# Side chains at a nanobody interface with the ChsH2 OB-fold domain

The target is the ChsH2 C-terminal OB-fold domain-containing protein from Pseudomonadota.

Target sequence: MQTAESRSPETQAAPSLAVLRCGACGKPTYPASAYGCQYCGAEPERGTVEQMPARGTLRNYVTVHAPLVRDMPPPFVVGEVDFAEGIREEVLLDVASEAELAPGMTVQGVIRADAPCGDRYPLRFVPASQEVQR

Starting nanobody, numbered sequentially along the chain: QVQLVESGGGLVQAGGSLRLSCAASGIIFSSFSMAWYRQDPGKQRALVARIFRSGSTNYDDSVKGRFTISRDNAKNTVHLQMNSLKPEDTAVYYCNAYFFLGSASYWGQGTQVTVSS

Folding the sequences together gives this model.
């Protein structure tokens, strides 16, 4: 049953990227690393976890047909996305097929905790045209 | 069984060049992104360069213009051409094959690069 009836504005909080902001060099590591800054090698104690918008530009994508990830049955779609501050990473795209995608489009994070491996990889990305935004 | 085997490390004078190679077996190489990391004594591994399955690349600022990462999907190899080497580049260099967010990730044993002044 649920929160759907509550109409609370806070139930629509936008998903974010958790990054490690390095206290030595100031650069953000994504995903946030328990081992430290990927740029300068500083220990994680010198950094803080910050939230950044989970929104970026899709560079390319591919449908994976092989069982490359434990407990994630193929097929699934992976995309290369440019995020703010020079972060470029491969992420899961929550789409039925590549027909919904094009290089250069904006993608937005969504939480899919009930999807395969959703406990490990709940953040997925969809075309931003699905966003309620003017 | 996955194996990543680095080669090409060694001792070189400052200003010199080295070419690191990493031969991969036991993975569908074209499905993985590849990277080189380096580790100074007493520090964590830091990213030097990445090459995505698409061929797009990303470099740490400290090596831009001096290092070039490339891949050969037909030979299952990734390379790091290191030019204009500096003593600060002295480190153990590791080859990494990874899938999105480290969901599948494999490491080589590392190769030592030492740049003398």
């Amino acid at each position: 049953m649920q929160t759907a009836e509550s109409r609370s504005p806070e139930t629509q909080a936008a998903p974010s990227l958790a990054v490690l902001r390095c206290g030595a060099c100031g650069k953000p590591t994504y995903p946030a690393s328990a081992y430290g800054c990927q740029y300068c090698g500083a220990e994680p104690e010198r950094g803080t976890v910050e939230q950044m918008p989970a929104r970026g530009t899709l560079r390319n994508y591919v449908t994976v047909h092989a069982p490359l990830v434990r407990d994630m049955p193929p097929p699934f779609v992976v995309g290369e996305v440019d995020f703010a501050e020079g972060i470029r990473e491969e992420v899961l795209l929550d789409v039925a097929s590549e027909a919904e995608l094009a290089p250069g489009m904006t993608v937005q994070g969504v939480i899919r905790a009930d999807a395969p491996c959703g406990d490990r990889y709940p953040l997925r990305f969809v075309p931003a045209s699905q966003e309620v935004q003017r | 069984q996955v194996q990543l085997v680095e080669s090409g490390g060694g001792l070189v004078q400052a200003g010199g060049s080295l070419r690191l190679s990493c031969a991969a077996s036991g993975i569908i190489f074209s499905s993985f992104s590849m990277a080189w990391y380096r580790q100074d004594p007493g520090k964590q591994r830091a990213l030097v360069a990445r090459i995505f399955r698409s061929g797009s690349t990303n470099y740490d600022d400290s090596v831009k213009g001096r290092f070039t990462i490339s891949r050969d999907n037909a030979k299952n190899t990734v390379h790091l051409q290191m030019n204009s080497l500096k003593p600060e580049d002295t480190a153990v260099y590791y080859c990494n094959a990874y899938f999105f967010l480290g969901s599948a990730s494999y490491w080589g044993q590392g190769t030592q690069v030492t740049v003398s002044s």

Every structure, contact and effect on binding described here is computed by a structure prediction model, not measured.

## Asn58 to Asp with Phe99 to Trp

What happens when Asn58 in CDR2 becomes Asp while Phe99 in CDR3 becomes Trp? The pair brings a predicted loss. In the parent sequence, Phe99 packs against target Val64, Leu68, Val69 and Phe76, whereas Trp99 keeps only Leu68 and Val69. Asn58 has marginal contact with target Gly86 and Arg88, and Asp58 has no lasting contact. The larger Trp ring probably fits this greasy patch less well, but the pair cannot show how much each replacement costs. The parent sequence stays as it was.

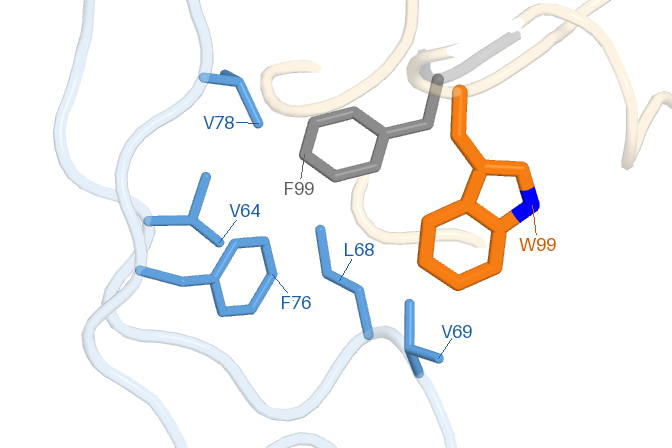
Close-up of Phe99 to Trp, with the old side chain in gray, the new one in orange, and target Val64, Leu68, Val69, Phe76 and Val78 in blue. Each close-up shows one of several predicted models, with close polar atoms joined by dashes; the discussion ignores those that don't recur across predictions.

## Ser54 to Gly with Tyr98 to Leu

Can the binder do without the polar groups of Ser54 in CDR2 and Tyr98 in CDR3, if they become Gly and Leu? A predicted loss follows. Ser54 hydrogen-bonds to target Asn60 and Glu80, and Gly54, with no side chain to offer, holds neither. Residue 98 has only slight contact before and after, near target Glu89. The missing hydrogen bonds are a likely reason for the loss, though Leu98 may share in it. Both replacements are dropped.

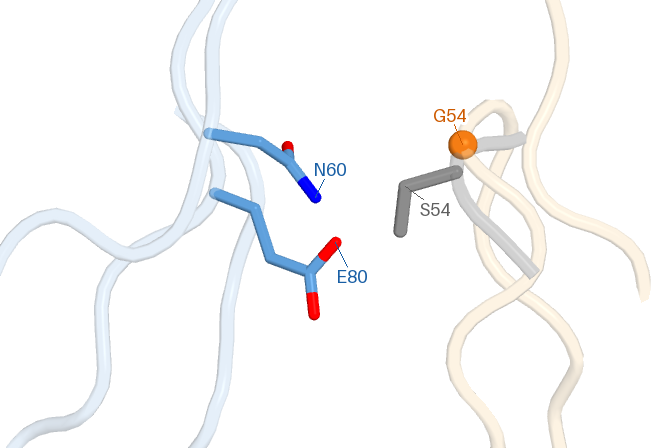
Close-up of Ser54 to Gly, with target Asn60 and Glu80.

## Phe99 to Met

Is a flexible, nonpolar side chain enough at position 99? With Met as the only replacement, the variant shows a large predicted loss. Phe99 touches target Val64, Leu68, Val69 and Phe76, and Met99 keeps only Leu68. Nearby, Phe100 also gives up its packing on Glu90. Met is hydrophobic too, so greasiness alone does not seem to suffice; the flat aromatic ring probably covers this patch better. Phe99 remains.

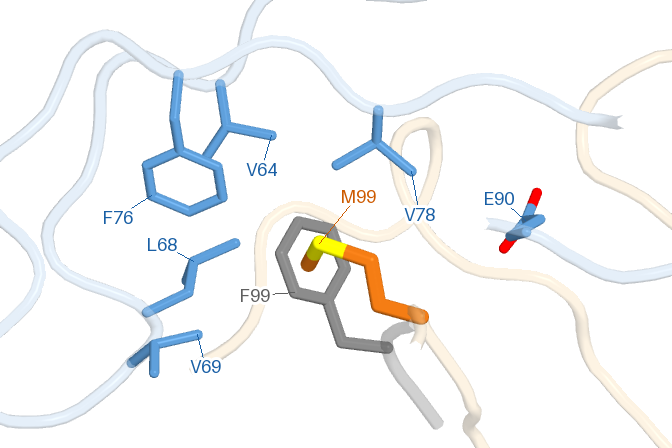
Close-up of Phe99 to Met, with target Val64, Leu68, Val69, Phe76, Val78 and Glu90.

## Ser33 to Tyr with Leu101 to Pro

How does the interface respond when Ser33 in CDR1 becomes Tyr and Leu101 in CDR3 becomes Pro? It suffers a large predicted loss. Ser33 hydrogen-bonds to target Glu90, while Tyr33 only grazes Glu89 and Glu90. Pro101 still packs on Tyr30 and Glu89, exchanging Tyr121 for Val91. Elsewhere, the salt bridge from binder Asp61 to target Lys27 disappears. Proline's rigidity may disturb the CDR3 loop, but the two changes are not separated here. Neither is kept.

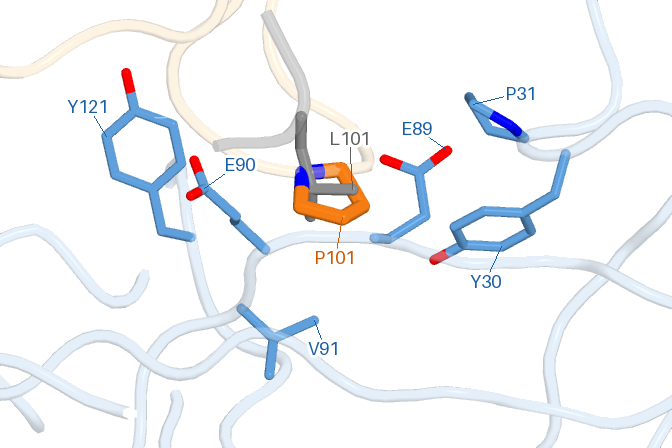
Close-up of Leu101 to Pro, with target Tyr30, Pro31, Glu89, Glu90, Val91 and Tyr121.

## Asn58 to Ile

What if position 58, at the edge of the contact area, becomes nonpolar? Ile58 alone gives a predicted gain. Asn58 had only marginal contact with target Gly86 and Arg88, and Ile58 now packs on Arg88. The gain comes despite losses elsewhere: Gln44 lets go of target Glu43, and Arg50 loses its hydrogen bond to the backbone of Arg88. The bulkier nonpolar side chain probably makes better use of this spot. Ile58 joins the parent sequence.

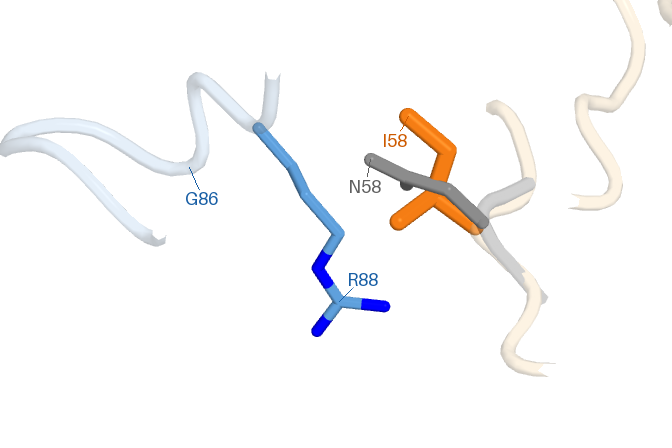
Close-up of Asn58 to Ile, with target Gly86 and Arg88.

## Phe52 to Tyr

Does a hydroxyl group help Phe52, a CDR2 residue lying among charged target side chains? Tyr52 produces a predicted loss. It still packs on target Glu80, Arg88 and Glu90, and its side chain even gains a hydrogen bond to the backbone of Arg88, though contact with Glu89 goes. One lost contact against one gained bond does not really explain the result. The parent sequence keeps Phe52.

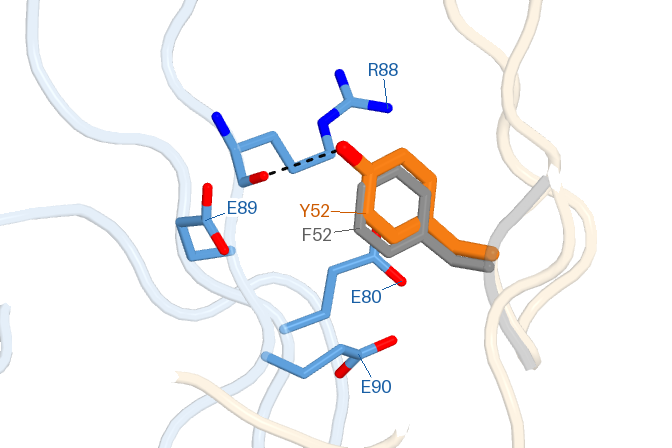
Close-up of Phe52 to Tyr, with target Glu80, Arg88, Glu89 and Glu90.

## Ser54 to Asp

Ser54 hydrogen-bonds to target Asn60 and Glu80; could an acid do that job? Asp54 causes a large predicted loss, and the model cannot place its side chain with confidence. Asp normally carries a negative charge, as does Glu80, so repulsion is a probable cause. Ser54 stays.

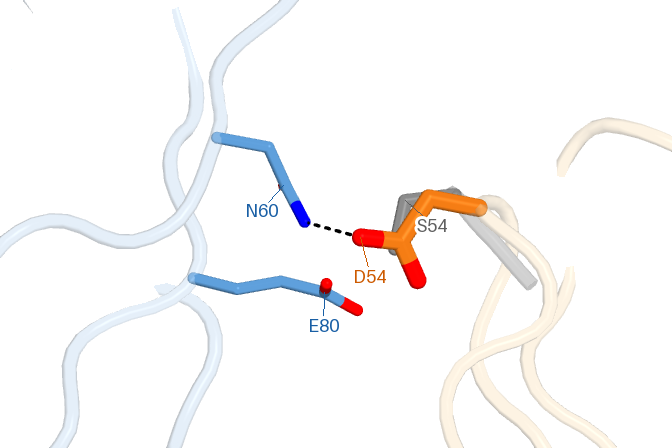
Close-up of Ser54 to Asp, with target Asn60 and Glu80.

## Tyr98 to Phe with Ser103 to Gly

What is the hydroxyl of Tyr98 worth, if it is removed by a change to Phe while Ser103, also in CDR3, becomes Gly? The outcome is a predicted loss. In the parent sequence, Tyr98 hydrogen-bonds to target Glu89 and to the backbone of Glu90, and packs on Glu90. Phe98 merely brushes Glu89. Residue 103 has the same faint contact with Tyr121 either way. The contacts point toward the lost polar group at 98, without proving that Gly103 is harmless. The parent sequence is unchanged.

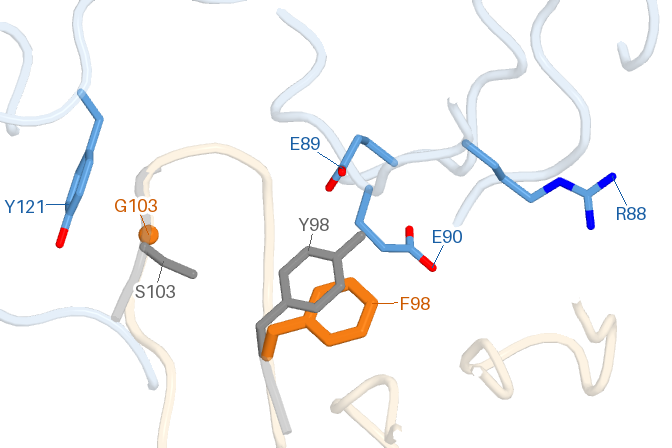
Close-up of Tyr98 to Phe and Ser103 to Gly, with target Arg88, Glu89, Glu90 and Tyr121.

## Phe100 to Leu with Ser105 to Gly

Must position 100 in CDR3 be aromatic, or can Leu serve there, with Ser105 changed to Gly in the same loop? This variant shows a predicted gain. Leu100 keeps the packing on target Glu90, Val91, Leu92 and Tyr121, and trades Val69 for Val78. Residue 105 has no lasting target contact before or after. Leu, smaller but still greasy, apparently suits this mostly nonpolar surface, though Gly105 could contribute indirectly. Both replacements enter the parent sequence, alongside Ile58.

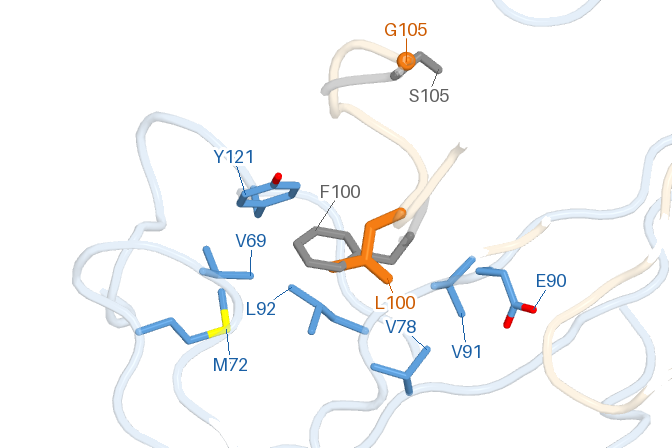
Close-up of Phe100 to Leu and Ser105 to Gly, with target Val69, Met72, Val78, Glu90, Val91, Leu92 and Tyr121.

## Phe99 to Met with Ser103 to Pro

Does Met99 fare differently in the updated parent sequence, now paired with Ser103 to Pro? There is a large predicted loss. Met99 keeps target Leu68 but not Val69, and Pro103 gives up Ser103's packing on Tyr121. Leu100 also loses Val78. Met99 was just as costly by itself in the earlier background, so it is a plausible source of the damage here, but the share due to Pro103 is unknown. Phe99 and Ser103 are retained.

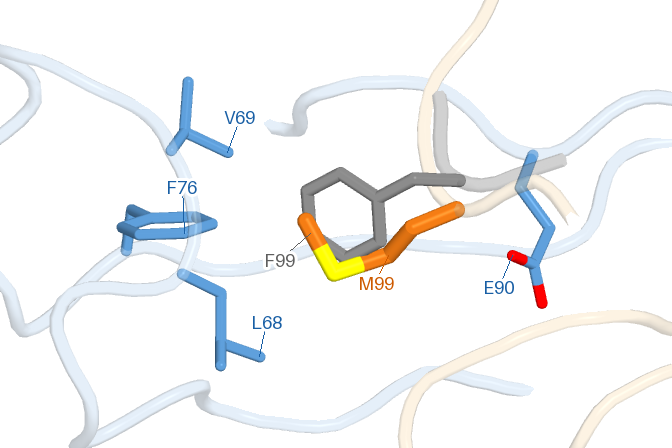
Close-up of Phe99 to Met, with target Leu68, Val69, Phe76 and Glu90.

## Ser33 to Trp with Leu100 to Phe

What if Ser33 becomes a large aromatic, Trp, while residue 100 returns to Phe? The prediction is a large loss. Phe100 keeps every target contact of Leu100 and adds Val69, so its listed contacts offer no explanation. Trp33 packs on Glu89 and Glu90 but lacks Ser33's hydrogen bond to Glu90. Losing that small polar partner may matter, although the combination leaves the blame unassigned. Ser33 and Leu100 stay.

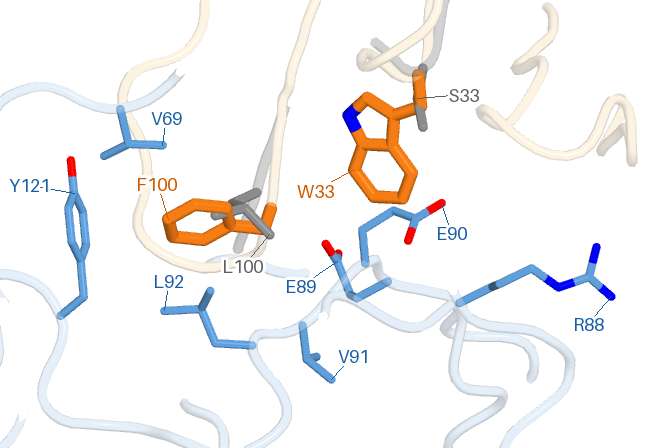
Close-up of Leu100 to Phe and Ser33 to Trp, with target Val69, Arg88, Glu89, Glu90, Val91, Leu92 and Tyr121.

## Tyr98 to Arg

Can a positive charge replace Tyr98 opposite target Glu89? Arg98 leaves predicted binding essentially unchanged. The hydrogen bond from Tyr98 to Glu89 gives way to a salt bridge with the same residue, a sensible match of opposite charges. One favorable polar contact seems to stand in for another. With no gain to justify a switch, the parent sequence keeps Tyr98.

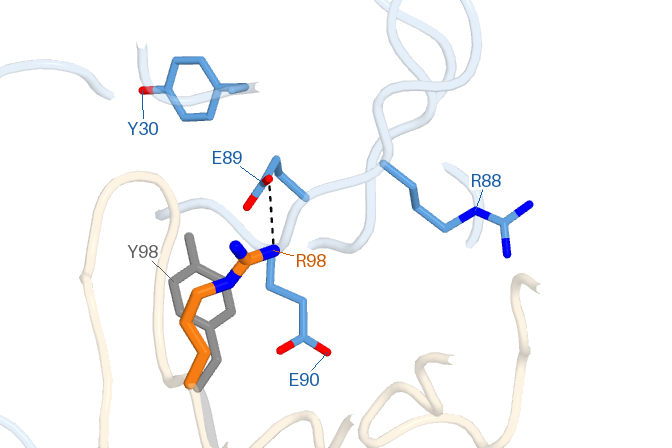
Close-up of Tyr98 to Arg, with target Tyr30, Arg88, Glu89 and Glu90.

## Ser31 to Phe with Leu101 to Tyr

Can two aromatic side chains, Phe31 in CDR1 and Tyr101 in CDR3, widen the contact area? Together they bring a predicted gain. Ser31 scarcely met target Leu68; Phe31 packs on Val62, Val64 and Leu68. Leu101 touched Tyr30, Glu89 and Val91, and Tyr101 adds Glu90, Leu92, Tyr121 and Leu123, plus a side-chain hydrogen bond to the backbone of Leu123. The backbone pairing with Glu90 survives. Greater nonpolar coverage is a likely reason, with the credit shared between the two. Both join the parent sequence.

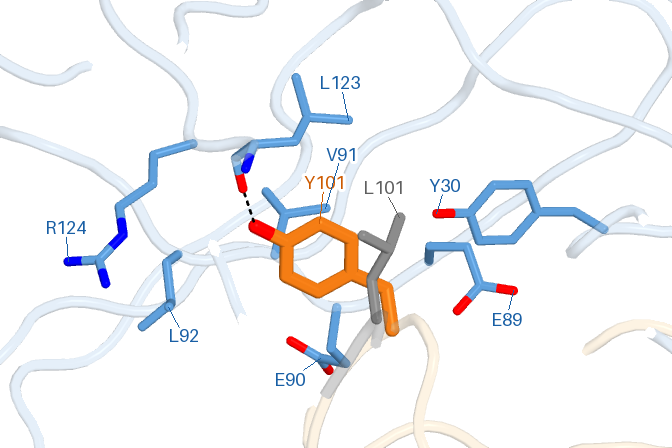
Close-up of Leu101 to Tyr, with target Tyr30, Glu89, Glu90, Val91, Leu92, Leu123 and Arg124.

## Phe52 to Trp with Phe99 to Ser

How much depends on two Phe residues, if Phe52 becomes Trp and Phe99 becomes Ser? A large predicted loss results, and neither new side chain is placed confidently. Phe52 had packed on target Glu80 and Arg88, and Phe99 on Val64, Leu68, Val69 and Phe76. Small, polar Ser cannot fill the space of a Phe ring, which probably hurts at 99, but Trp52 may add to the loss. Both Phe residues are kept.

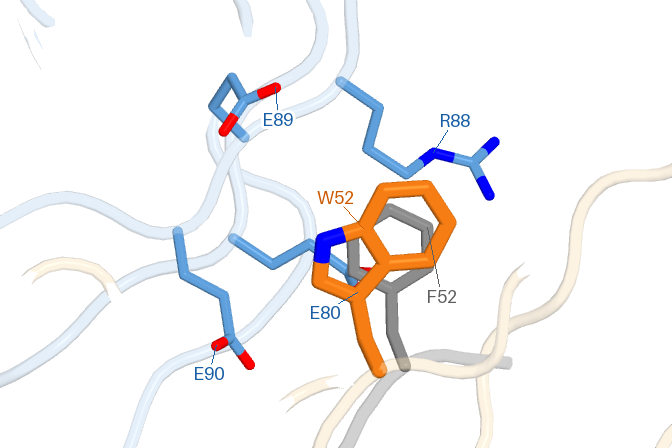
Close-up of Phe52 to Trp, with target Glu80, Arg88, Glu89 and Glu90.

## Tyr98 to Lys with Leu100 to Trp

Would Lys98 and a much larger Trp100 improve on Tyr98 and Leu100? Predicted binding stays about level. Lys98 forms a salt bridge with target Glu89 in place of Tyr98's hydrogen bond. Trp100 gains Val69, Phe76, Glu90 and a hydrogen bond to Tyr121, but loses Val91, while neighboring Phe99 gives up Val64. Those shifts may offset one another. The parent sequence is not altered.

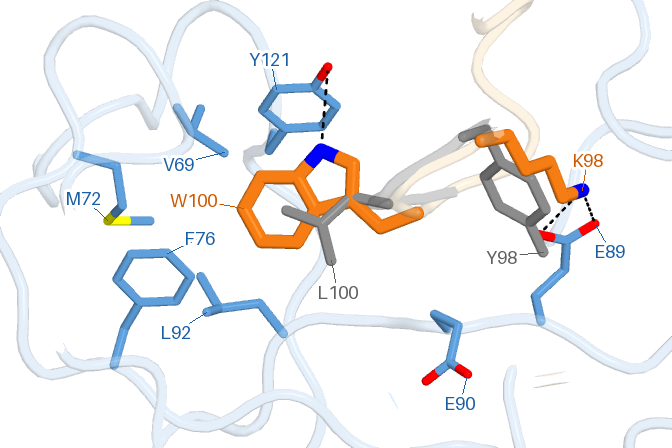
Close-up of Leu100 to Trp and Tyr98 to Lys, with target Val69, Met72, Phe76, Glu89, Glu90, Leu92 and Tyr121.

## The best design and what this target wants

The best design carries Phe31, Ile58, Leu100, Tyr101 and Gly105, and its predicted gain over the starting nanobody is large.

Final nanobody sequence: QVQLVESGGGLVQAGGSLRLSCAASGIIFSFFSMAWYRQDPGKQRALVARIFRSGSTIYDDSVKGRFTISRDNAKNTVHLQMNSLKPEDTAVYYCNAYFLYGSAGYWGQGTQVTVSS

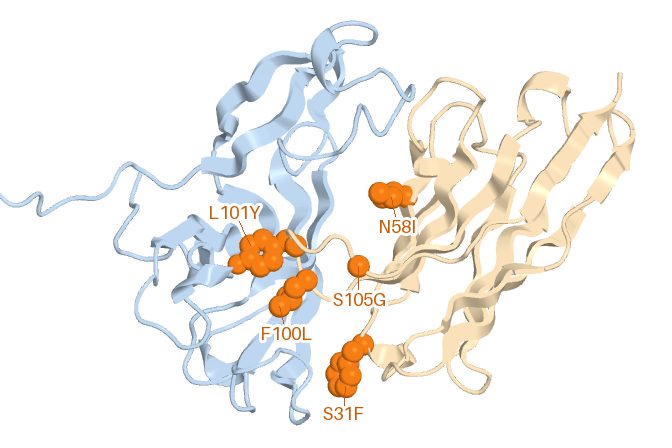
The whole final complex, with the target in pale blue, the binder in pale orange, and the side chains that differ from the start as orange spheres.

The predictions favor a greasy CDR3 core flanked by well-matched polar contacts. Position 99 wants Phe against target Val64, Leu68, Val69 and Phe76: Met alone is very costly, and the variants containing Trp or Ser also lose. Position 100 is more tolerant. Leu arrives with a gain and Trp holds level, each in company, so a single ideal size is not established. Tyr101 and Phe31 extend the nonpolar coverage, but they are tested only together. Pro101 appears only in a losing pair.

Around the acidic residues, chemistry needs more care. Position 54 favors small, polar Ser near Asn60 and Glu80; Asp is strongly disfavored, and Gly loses in a pair. Position 98 suits a side chain that can engage Glu89 through a hydrogen bond or a positive charge, while Leu and Phe both occur in losing pairs. Ser33, beside Glu90, is best left small, though its Tyr and Trp replacements were never tested alone. Phe52 is favored over Tyr, for reasons the contacts leave unclear, and Trp52 is doubtful. At position 58, nonpolar Ile beside Arg88 is preferred to Asn.

Salt bridges from binder Arg53 to target Glu90 and from Asp61 to Lys27 are present in the final model and worth preserving, though neither binder residue was varied. The main things to avoid are an acid facing Glu80 and a poorly filled patch under residue 99.